The site on this Actinomycetota protein adenylyltransferase posed a mixed chemical problem: a binder had to cover hydrophobic side chains along a helix while accommodating the charged and polar groups around them. The starting design was a 64-residue minibinder with three helices. Every structure and effect on binding described here was computed rather than measured experimentally.

Target sequence: MSWDKYVDANGVLRNLLGITDANRLSEAEADFTRRRIRELEVHPVQGEFDIAHLQAIHRYIAQDLVSWAGELRDVNIAKQQMFCPVGNLRSYADEIFRRLATHKFLQGLSREEFISRLTSFYGDVNALHPFREFNGRTQRVFFSQLAHNASSHIAWDRLKPEQNISASVASFGGQETLMRMMFDRLIDPWVT

Starting binder sequence: RELTEEERLEDEFADLAFKVREAQRNGGSEKARKLYKKFKKVVKKLIDYFSKTGKLEKFADRFF

Structure prediction before any mutation:
């Protein structure tokens, strides 16, 4: 018996559009989230770069698709508990975002130090994986806003899926070099 | 029902990701390194499979 209340009997994500075909849902997910993300590029979600801000971004991006938009998951992801256990979500999030505030939201750093700290925090949020779905899109928007607030820009359109996967996998293994290289490619040299 | 190749690869990926993180948390750097090597092999299979089926971006977005 499936314990995952978020999907129907065929493993298709339950959604506000009544879509039961996986391919049709995938297309709708891409279309609706792309539109909402573009809206946020013009009018960002306001917040203090804490878990509530991340939740507000998720709510905005996923509001057309799922009833739980903006809600932290109440199940483990997959049976193997790949990401942060559900019982630790809030405490892990509080620790990560407290550290982000302690580091002044990455403001006032050299480019090299900005990339180094960005790499660490991005990996932490990725491992936190606080939502049932749309985590990647949500965290990329969050870190785009964070970078903008620190007078930087992350060119996500230069990121290839293979690079993203390889860097993220290495980050799970405690190896930050690939993700540092990823961000070095995505962030233009600063003007001196 | 029988799992698809995609579902089997995703399950193996998730299992190894969890085990790698656990080994890192417990201070077992040798154990973590061995698990990470296995994890990389599974990831290579995933990249190959999803590249051939045009689903690599979707997979990346779901997990990263």
């Amino acid at each position: 018996m499936s314990w995952d209340k978020y999907v129907d009997a065929n493993g298709v994500l339950r959604n506000l559009l009544g879509i039961t075909d996986a391919n049709r849902l995938s297309e709708a997910e891409a279309d609706f989230t792309r539109r909402r993300i573009r809206e946020l590029e013009v009018h960002p979600v306001q917040g203090e770069f804490d878990i509530a801000h991340l939740q507000a971004i998720h709510r905005y991006i996923a509001q057309d698709l799922v009833s739980w938009a903006g809600e932290l998951r109440d199940v483990n992801i997959a049976k193997q508990q790949m990401f942060c256990p559900v019982g630790n979500l809030r405490s892990y999030a509080d620790e990560i975002f407290r550290r982000l505030a302690t580091h002044k939201f990455l403001q006032g750093l050299s480019r090299e130090e900005f990339i180094s700290r960005l790499t660490s925090f991005y990996g932490d949020v990725n491992a936190l994986h606080p939502f049932r779905e749309f985590n990647g899109r949500t965290q990329r928007v969050f870190f785009s806003q964070l970078a903008h607030n620190a007078s930087s820009h992350i060119a996500w359109d230069r990121l290839k899926p293979e690079q993203n996967i390889s860097a993220s996998v290495a980050s799970f293994g405690g190896q930050e070099t690939l993700m540092r290289m990823m961000f070095d490619r995505l962030i233009d040299p600063w003007v001196t | 029902r029988e799992l698809t190749e995609e579902e089997r690869l995703e399950d193996e990926f998730a299992d190894l990701a969890f085990k790698v993180r656990e080994a890192q948390r417990n201070g077992g750097s040798e154990k973590a390194r061995k698990l990470y090597k296995k994890f990389k092999k599974v990831v290579k299979k995933l990249i190959d499979y999803f590249s051939k089926t045009g689903k690599l971006e979707k997979f990346a977005d779901r997990f990263f």

At the outset, binder helix 1 lay against target Gln80 to Met82, and helices 2 and 3 covered target Pro161, Ile165 and Val169. Each trial made replacements in the parent sequence, meaning the best binder so far, and was ranked against it.

In trial 1, Phe13Asn/Arg21Glu/Glu57Trp/Phe64His ranked worse. The variant could not be placed reliably. Binder Phe13 had covered target Met82, and binder Phe64 target Ile165, Ser168 and Phe172, so making both more polar may have cost hydrophobic contact.

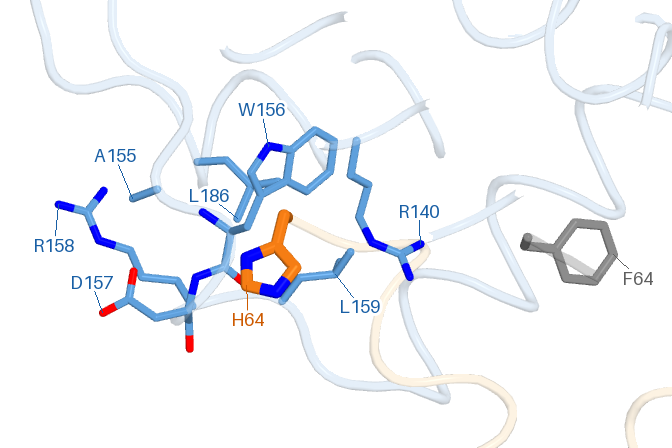
Phe64His overlaid on the earlier pose, with the old side chain gray, the new one orange, and target residues including Arg140, Trp156 and Leu159 blue. These views use one predicted model apiece and draw its polar contacts as dashes; some don't hold up in repeat predictions, and the text doesn't count them.

Ile47Val, in trial 2, ranked far better and became the parent sequence. This helix 2 position still touched target Ile165, while binder Phe18 gained target Phe83 and Cys84, and binder Arg1 hydrogen-bonded to the backbone of target Asn10. Trimming one carbon may have let the whole binder settle more favorably.

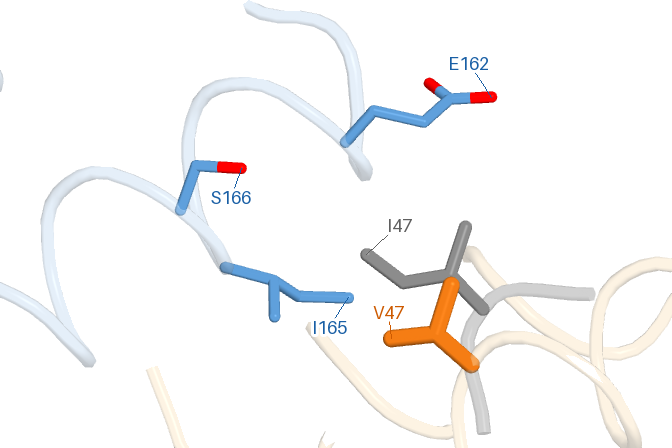
Ile47Val with target Glu162, Ile165 and Ser166.

Trial 3, Glu10Lys/Asp11Asn/Ala14Ser/Asp61Glu, ranked far worse. Binder Ala14 had rested on target Phe83, and binder Asp61 had paired with target Arg140. With no dependable model of the new complex, the cause remained unclear.

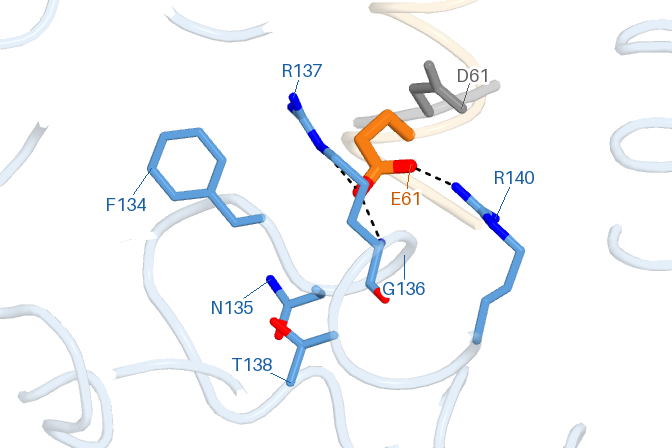
Asp61Glu with target Phe134, Arg137 and Arg140.

Ala17Phe alone ranked far worse in trial 4. The new ring on helix 1 kept alanine's partners, target Phe83 and Phe172, and added Met82. However, binder Arg1, Phe18 and Arg21 lost target Asn10, Cys84 and Ala127, respectively, suggesting that its bulk disturbed the fit in this parent sequence.

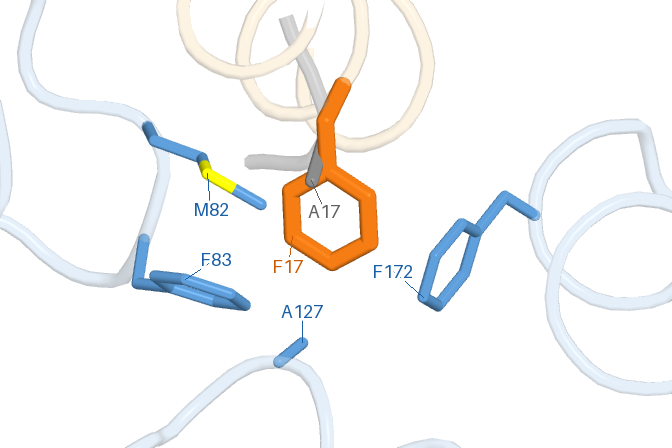
Ala17Phe with target Met82, Phe83, Ala127 and Phe172.

Trial 5, Ala17Phe/Arg25Gln, ranked worse. The ring now met target Ala127, His129 and Phe172. Binder position 25 traded a salt bridge to target Asp124 and a like-charge approach to target Arg99 for a hydrogen bond to target Tyr92. The glutamine thus softened the previous trial's loss, perhaps by relieving repulsion or letting the ring sit differently.

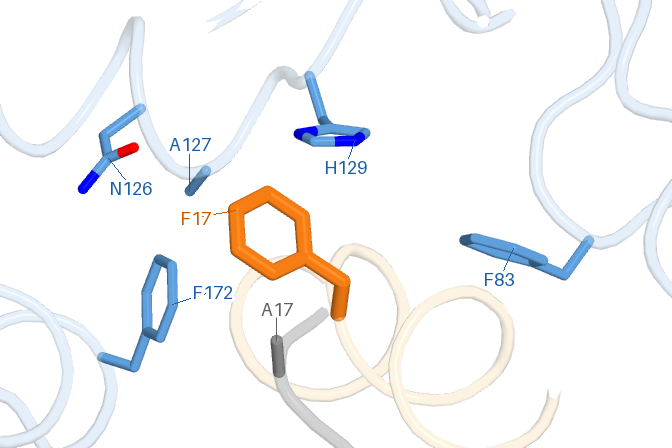
Ala17Phe with target Ala127, His129 and Phe172.

With Val42Ala/Asp61Glu, trial 6 ranked far worse. The longer acid reached both target Arg137 and Arg140, but contacts with target Cys84, His129 and Gln139 disappeared. Binder position 42 had no lasting target contact either way, so any effect of alanine may have come through the binder's own packing.

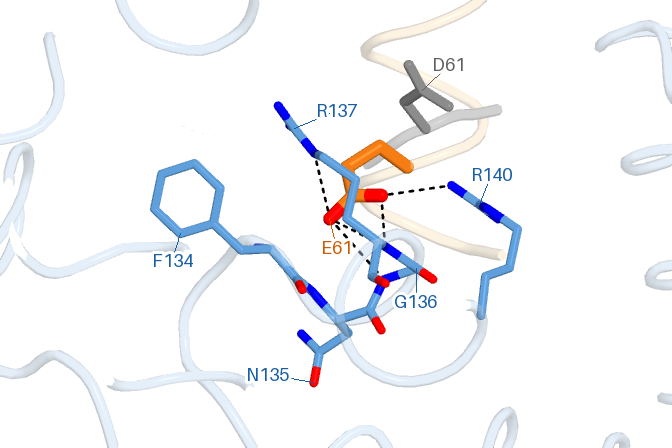
Asp61Glu with target Gly136, Arg137 and Arg140.

Phe39Tyr/Ser51Lys/Asp61Glu/Phe63His ranked better in trial 7, and all four replacements were carried forward. Binder Tyr39 stayed on target Val169 and Phe172, binder Lys51 gained a salt bridge to target Glu162, and binder Glu61 paired with target Arg137 and Arg140. Binder position 63 let go of target Phe83 and His129. The binder shifted, its Gln24 and Tyr36 forming hydrogen bonds to the backbones of target Phe172 and Val169. Better charge pairing plausibly helped, although no replacement was isolated.

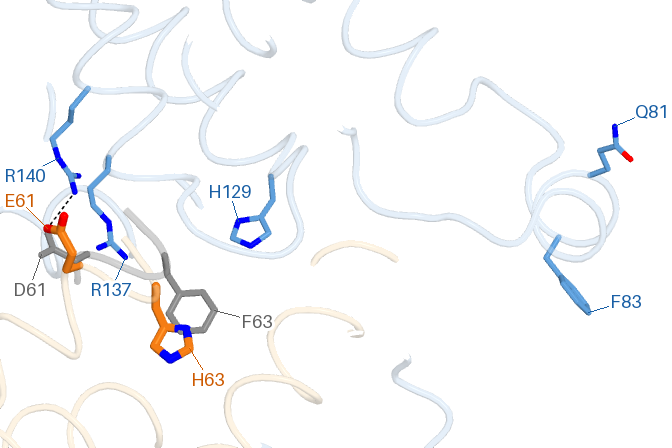
Asp61Glu and Phe63His with target Phe83, His129, Arg137 and Arg140.

Trial 8 brought Val43Ile/Val47Phe/Arg62Gly/Phe64Ala, which ranked far worse. The binder sat differently, its positions 43 and 47 leaving target Val169 and Ile165 for the region around target Met82. Enlarging these helix 2 residues while removing the terminal ring probably spoiled the match to the hydrophobic helix.

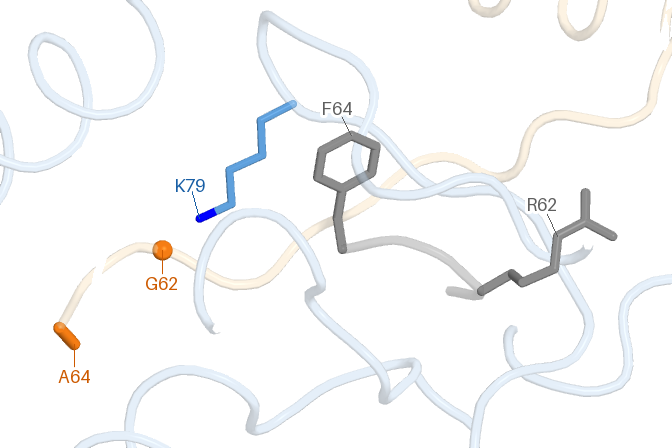
Phe64Ala and Arg62Gly with target Lys79, the old binder overlaid on the new pose.

Tyr36Phe/Tyr39Phe/Lys51Ser/Glu61Asp ranked far worse in trial 9. Without its hydroxyl, binder residue 36 lost the hydrogen bond to the backbone of target Val169. The salt bridges to target Glu162 and Arg137 also vanished and the pose moved, suggesting that these polar links together helped position the binder.

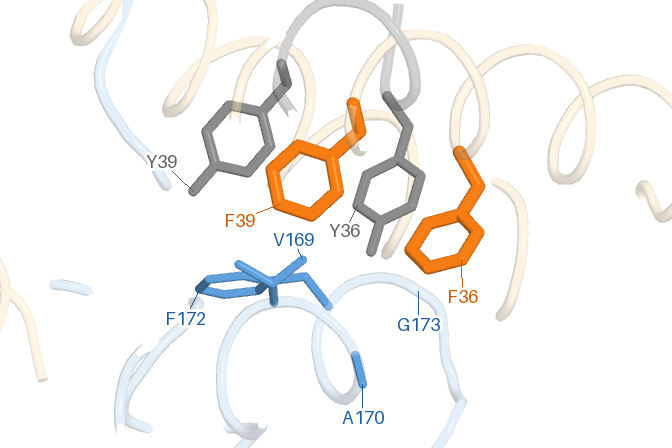
Tyr36Phe and Tyr39Phe with target Val169, Ala170, Phe172 and Gly173.

In trial 10, Tyr39Gln/Glu61Arg ranked far worse, with no trustworthy pose. Likely liabilities were the loss of a ring from target Val169 and Phe172 and a positive charge where an acid had faced target Arg137 and Arg140.

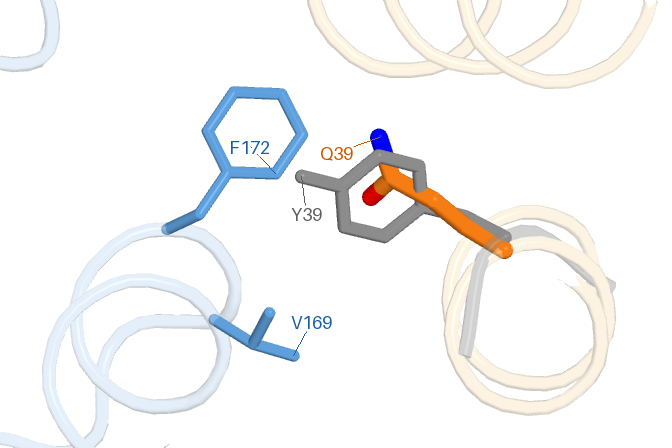
Tyr39Gln overlaid on the earlier pose, with target Val169 and Phe172.

Lys40Trp/Phe64Ile, trial 11, also ranked far worse, and its placement was uncertain. Binder Lys40 had touched target Val169, as had binder Phe64, which also covered target Ile165 and Ser168. Bulky tryptophan and branched isoleucine may have had the wrong shapes for this surface, despite being hydrophobic.

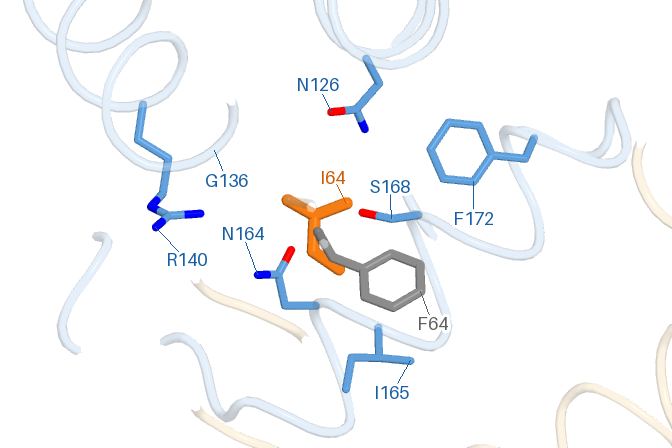
Phe64Ile with target Arg140, Ile165 and Ser168.

Trial 12, Arg21Met/Lys40Ile/Ala60Ser/Glu61Met, ranked far worse. Binder Ser60 added a hydrogen bond to target Asn164, but binder Met21 and Ile40 only grazed target Phe172 and Val169. Neutral Met61 on the binder could form no salt bridges, and these losses apparently outweighed the new bond.

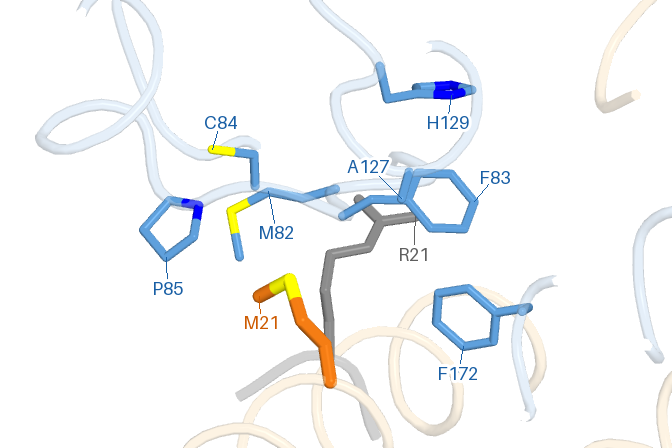
Arg21Met with target Phe83, Ala127, His129 and Phe172.

On its own, Gln24Arg ranked far worse in trial 13. The helix 1 glutamine had hydrogen-bonded to the backbone of target Phe172, whereas arginine lay against target Gly173 and Gly174. The binder shifted, and its Lys40 left target Val169. The shorter, neutral amide seemed better matched to this exposed backbone.

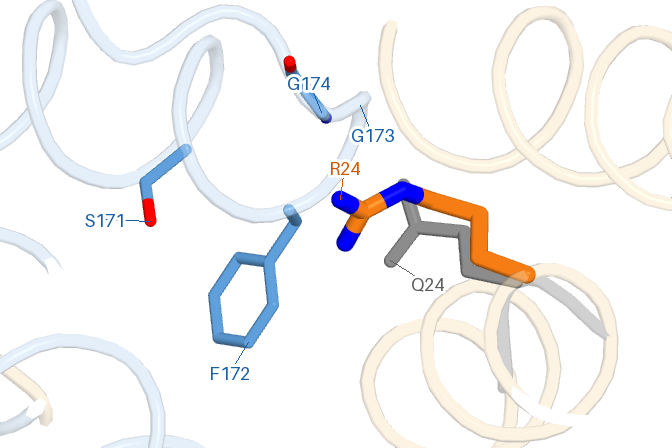
Gln24Arg with target Phe172, Gly173 and Gly174, the old binder overlaid on the new pose.

Arg21Glu/Leu56Lys ranked far worse in trial 14 and yielded no reliable complex. Binder Leu56 had covered target Pro161, Glu162 and Ile165, a largely nonpolar patch where lysine could be costly to bury. Charge reversal at binder position 21, beside target Phe172, may also have contributed.

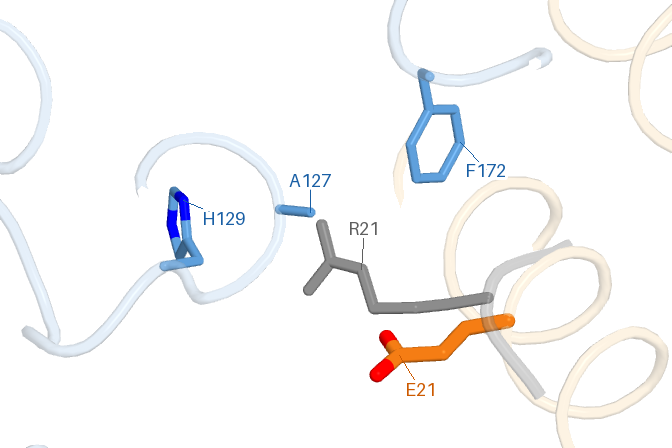
Arg21Glu overlaid on the earlier pose, with target Ala127, His129 and Phe172.

In trial 15, Ala17Phe/Lys58Glu ranked far better and became the parent sequence. Where alanine had only brushed target Phe172, the ring packed against it and target Ala127 and His129. On helix 3, binder Glu58 turned a marginal contact with target Ser26 into a hydrogen bond. Binder Phe18 gained target Arg73 and His129, and binder Arg21 bonded to the backbone of target Leu128. Since Ala17Phe had hurt earlier, the gain could reflect Glu58, room created by the trial 7 replacements, or both.

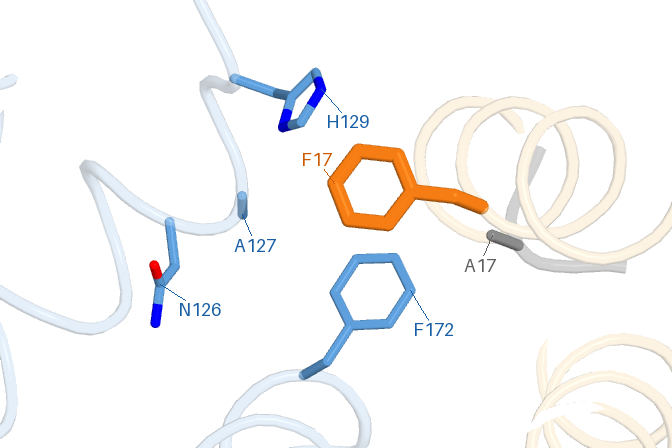
Ala17Phe with target Asn126, Ala127, His129 and Phe172.

The single replacement Glu57Phe ranked far worse in trial 16. This helix 3 position left target Pro161 for target Asp4 as the binder adopted another pose. An exposed ring may have encouraged a competing arrangement.

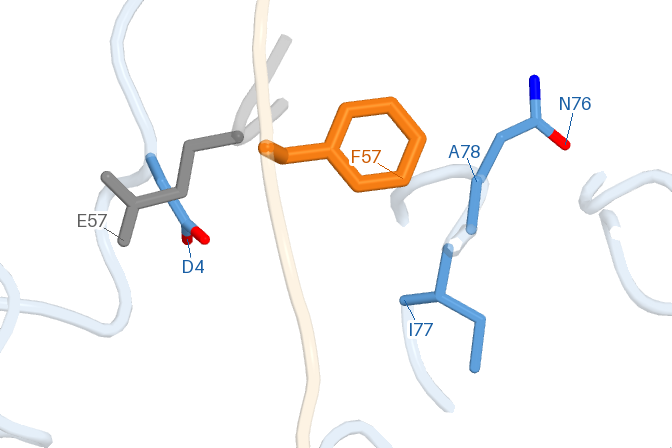
Glu57Phe with target Asp4, Asn76, Ile77 and Ala78, the old binder overlaid on the new pose.

Trial 17, Gln24Ala/Lys51Arg, ranked far worse and could not be positioned with confidence. Binder Lys51 had by then hardly touched target Glu162, so losing the glutamine's bond to the backbone of target Phe172 was a plausible cause, though not an isolated one.

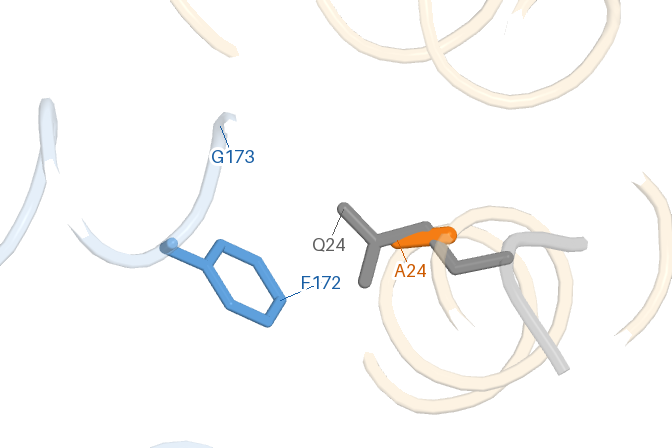
Gln24Ala overlaid on the earlier pose, with target Phe172 and Gly173.

Phe17Ala/Gln24Arg/Glu58Lys/Glu61Asp ranked far worse in trial 18. The ring's packing and the hydrogen bond to target Ser26 were lost, binder Arg24 bonded to the backbone of target Gly173 instead of Phe172, and the shorter acid switched from target Arg137 to Arg140. New contacts in the shifted pose, including a salt bridge to target Glu133, evidently did not compensate.

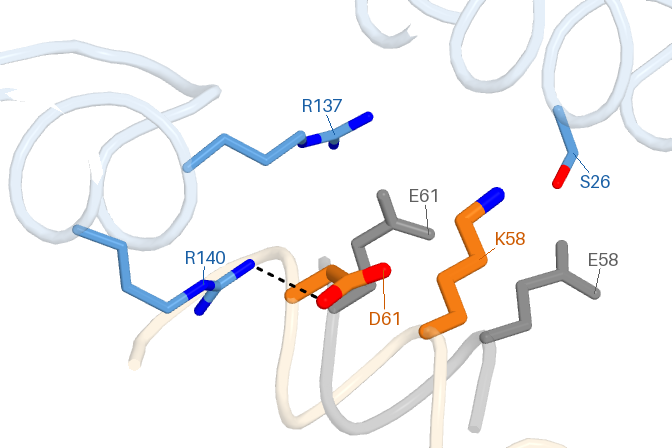
Glu61Asp and Glu58Lys with target Ser26, Arg137 and Arg140.

The best design came from trial 15. It carried Ala17Phe/Phe39Tyr/Ile47Val/Ser51Lys/Lys58Glu/Asp61Glu/Phe63His, ranked far better than the start and had a confidently predicted interface.

Final binder sequence: RELTEEERLEDEFADLFFKVREAQRNGGSEKARKLYKKYKKVVKKLVDYFKKTGKLEEFAERHF

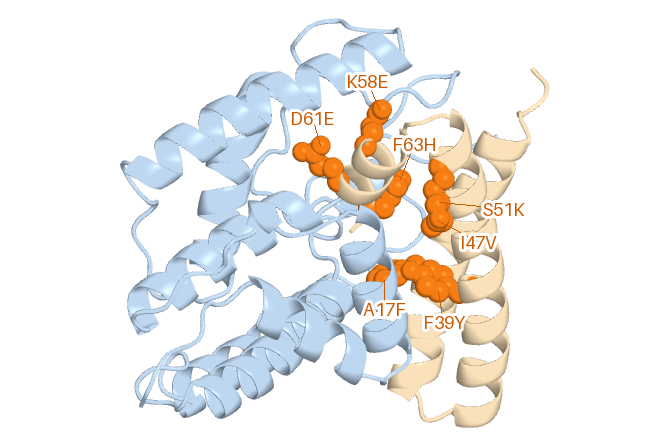
The whole final complex, with the target pale blue, the binder pale orange and side chains that differ from the start as orange spheres.

Overall, the predictions favored closely fitted hydrophobic cover of the target helix. Binder Val47, Leu56, Phe59, Ala60 and Phe64 surrounded target Ile165, with valine clearly preferred to isoleucine at 47, while binder Tyr39 and Val43 covered target Val169. A ring at binder position 17, against target Ala127, His129 and Phe172, was favored only alongside the other retained replacements.

Around that core, the favored design offered Gln24 and Tyr36 for hydrogen bonds to the target backbone, Glu58 for target Ser26, and Glu61 for target Arg137, although the acids were never tested alone. The predictions argued against arginine at binder position 24 and phenylalanine at 57 and, on evidence from combined replacements only, against removing binder Arg21, Leu56, Phe64 or the acid at 61.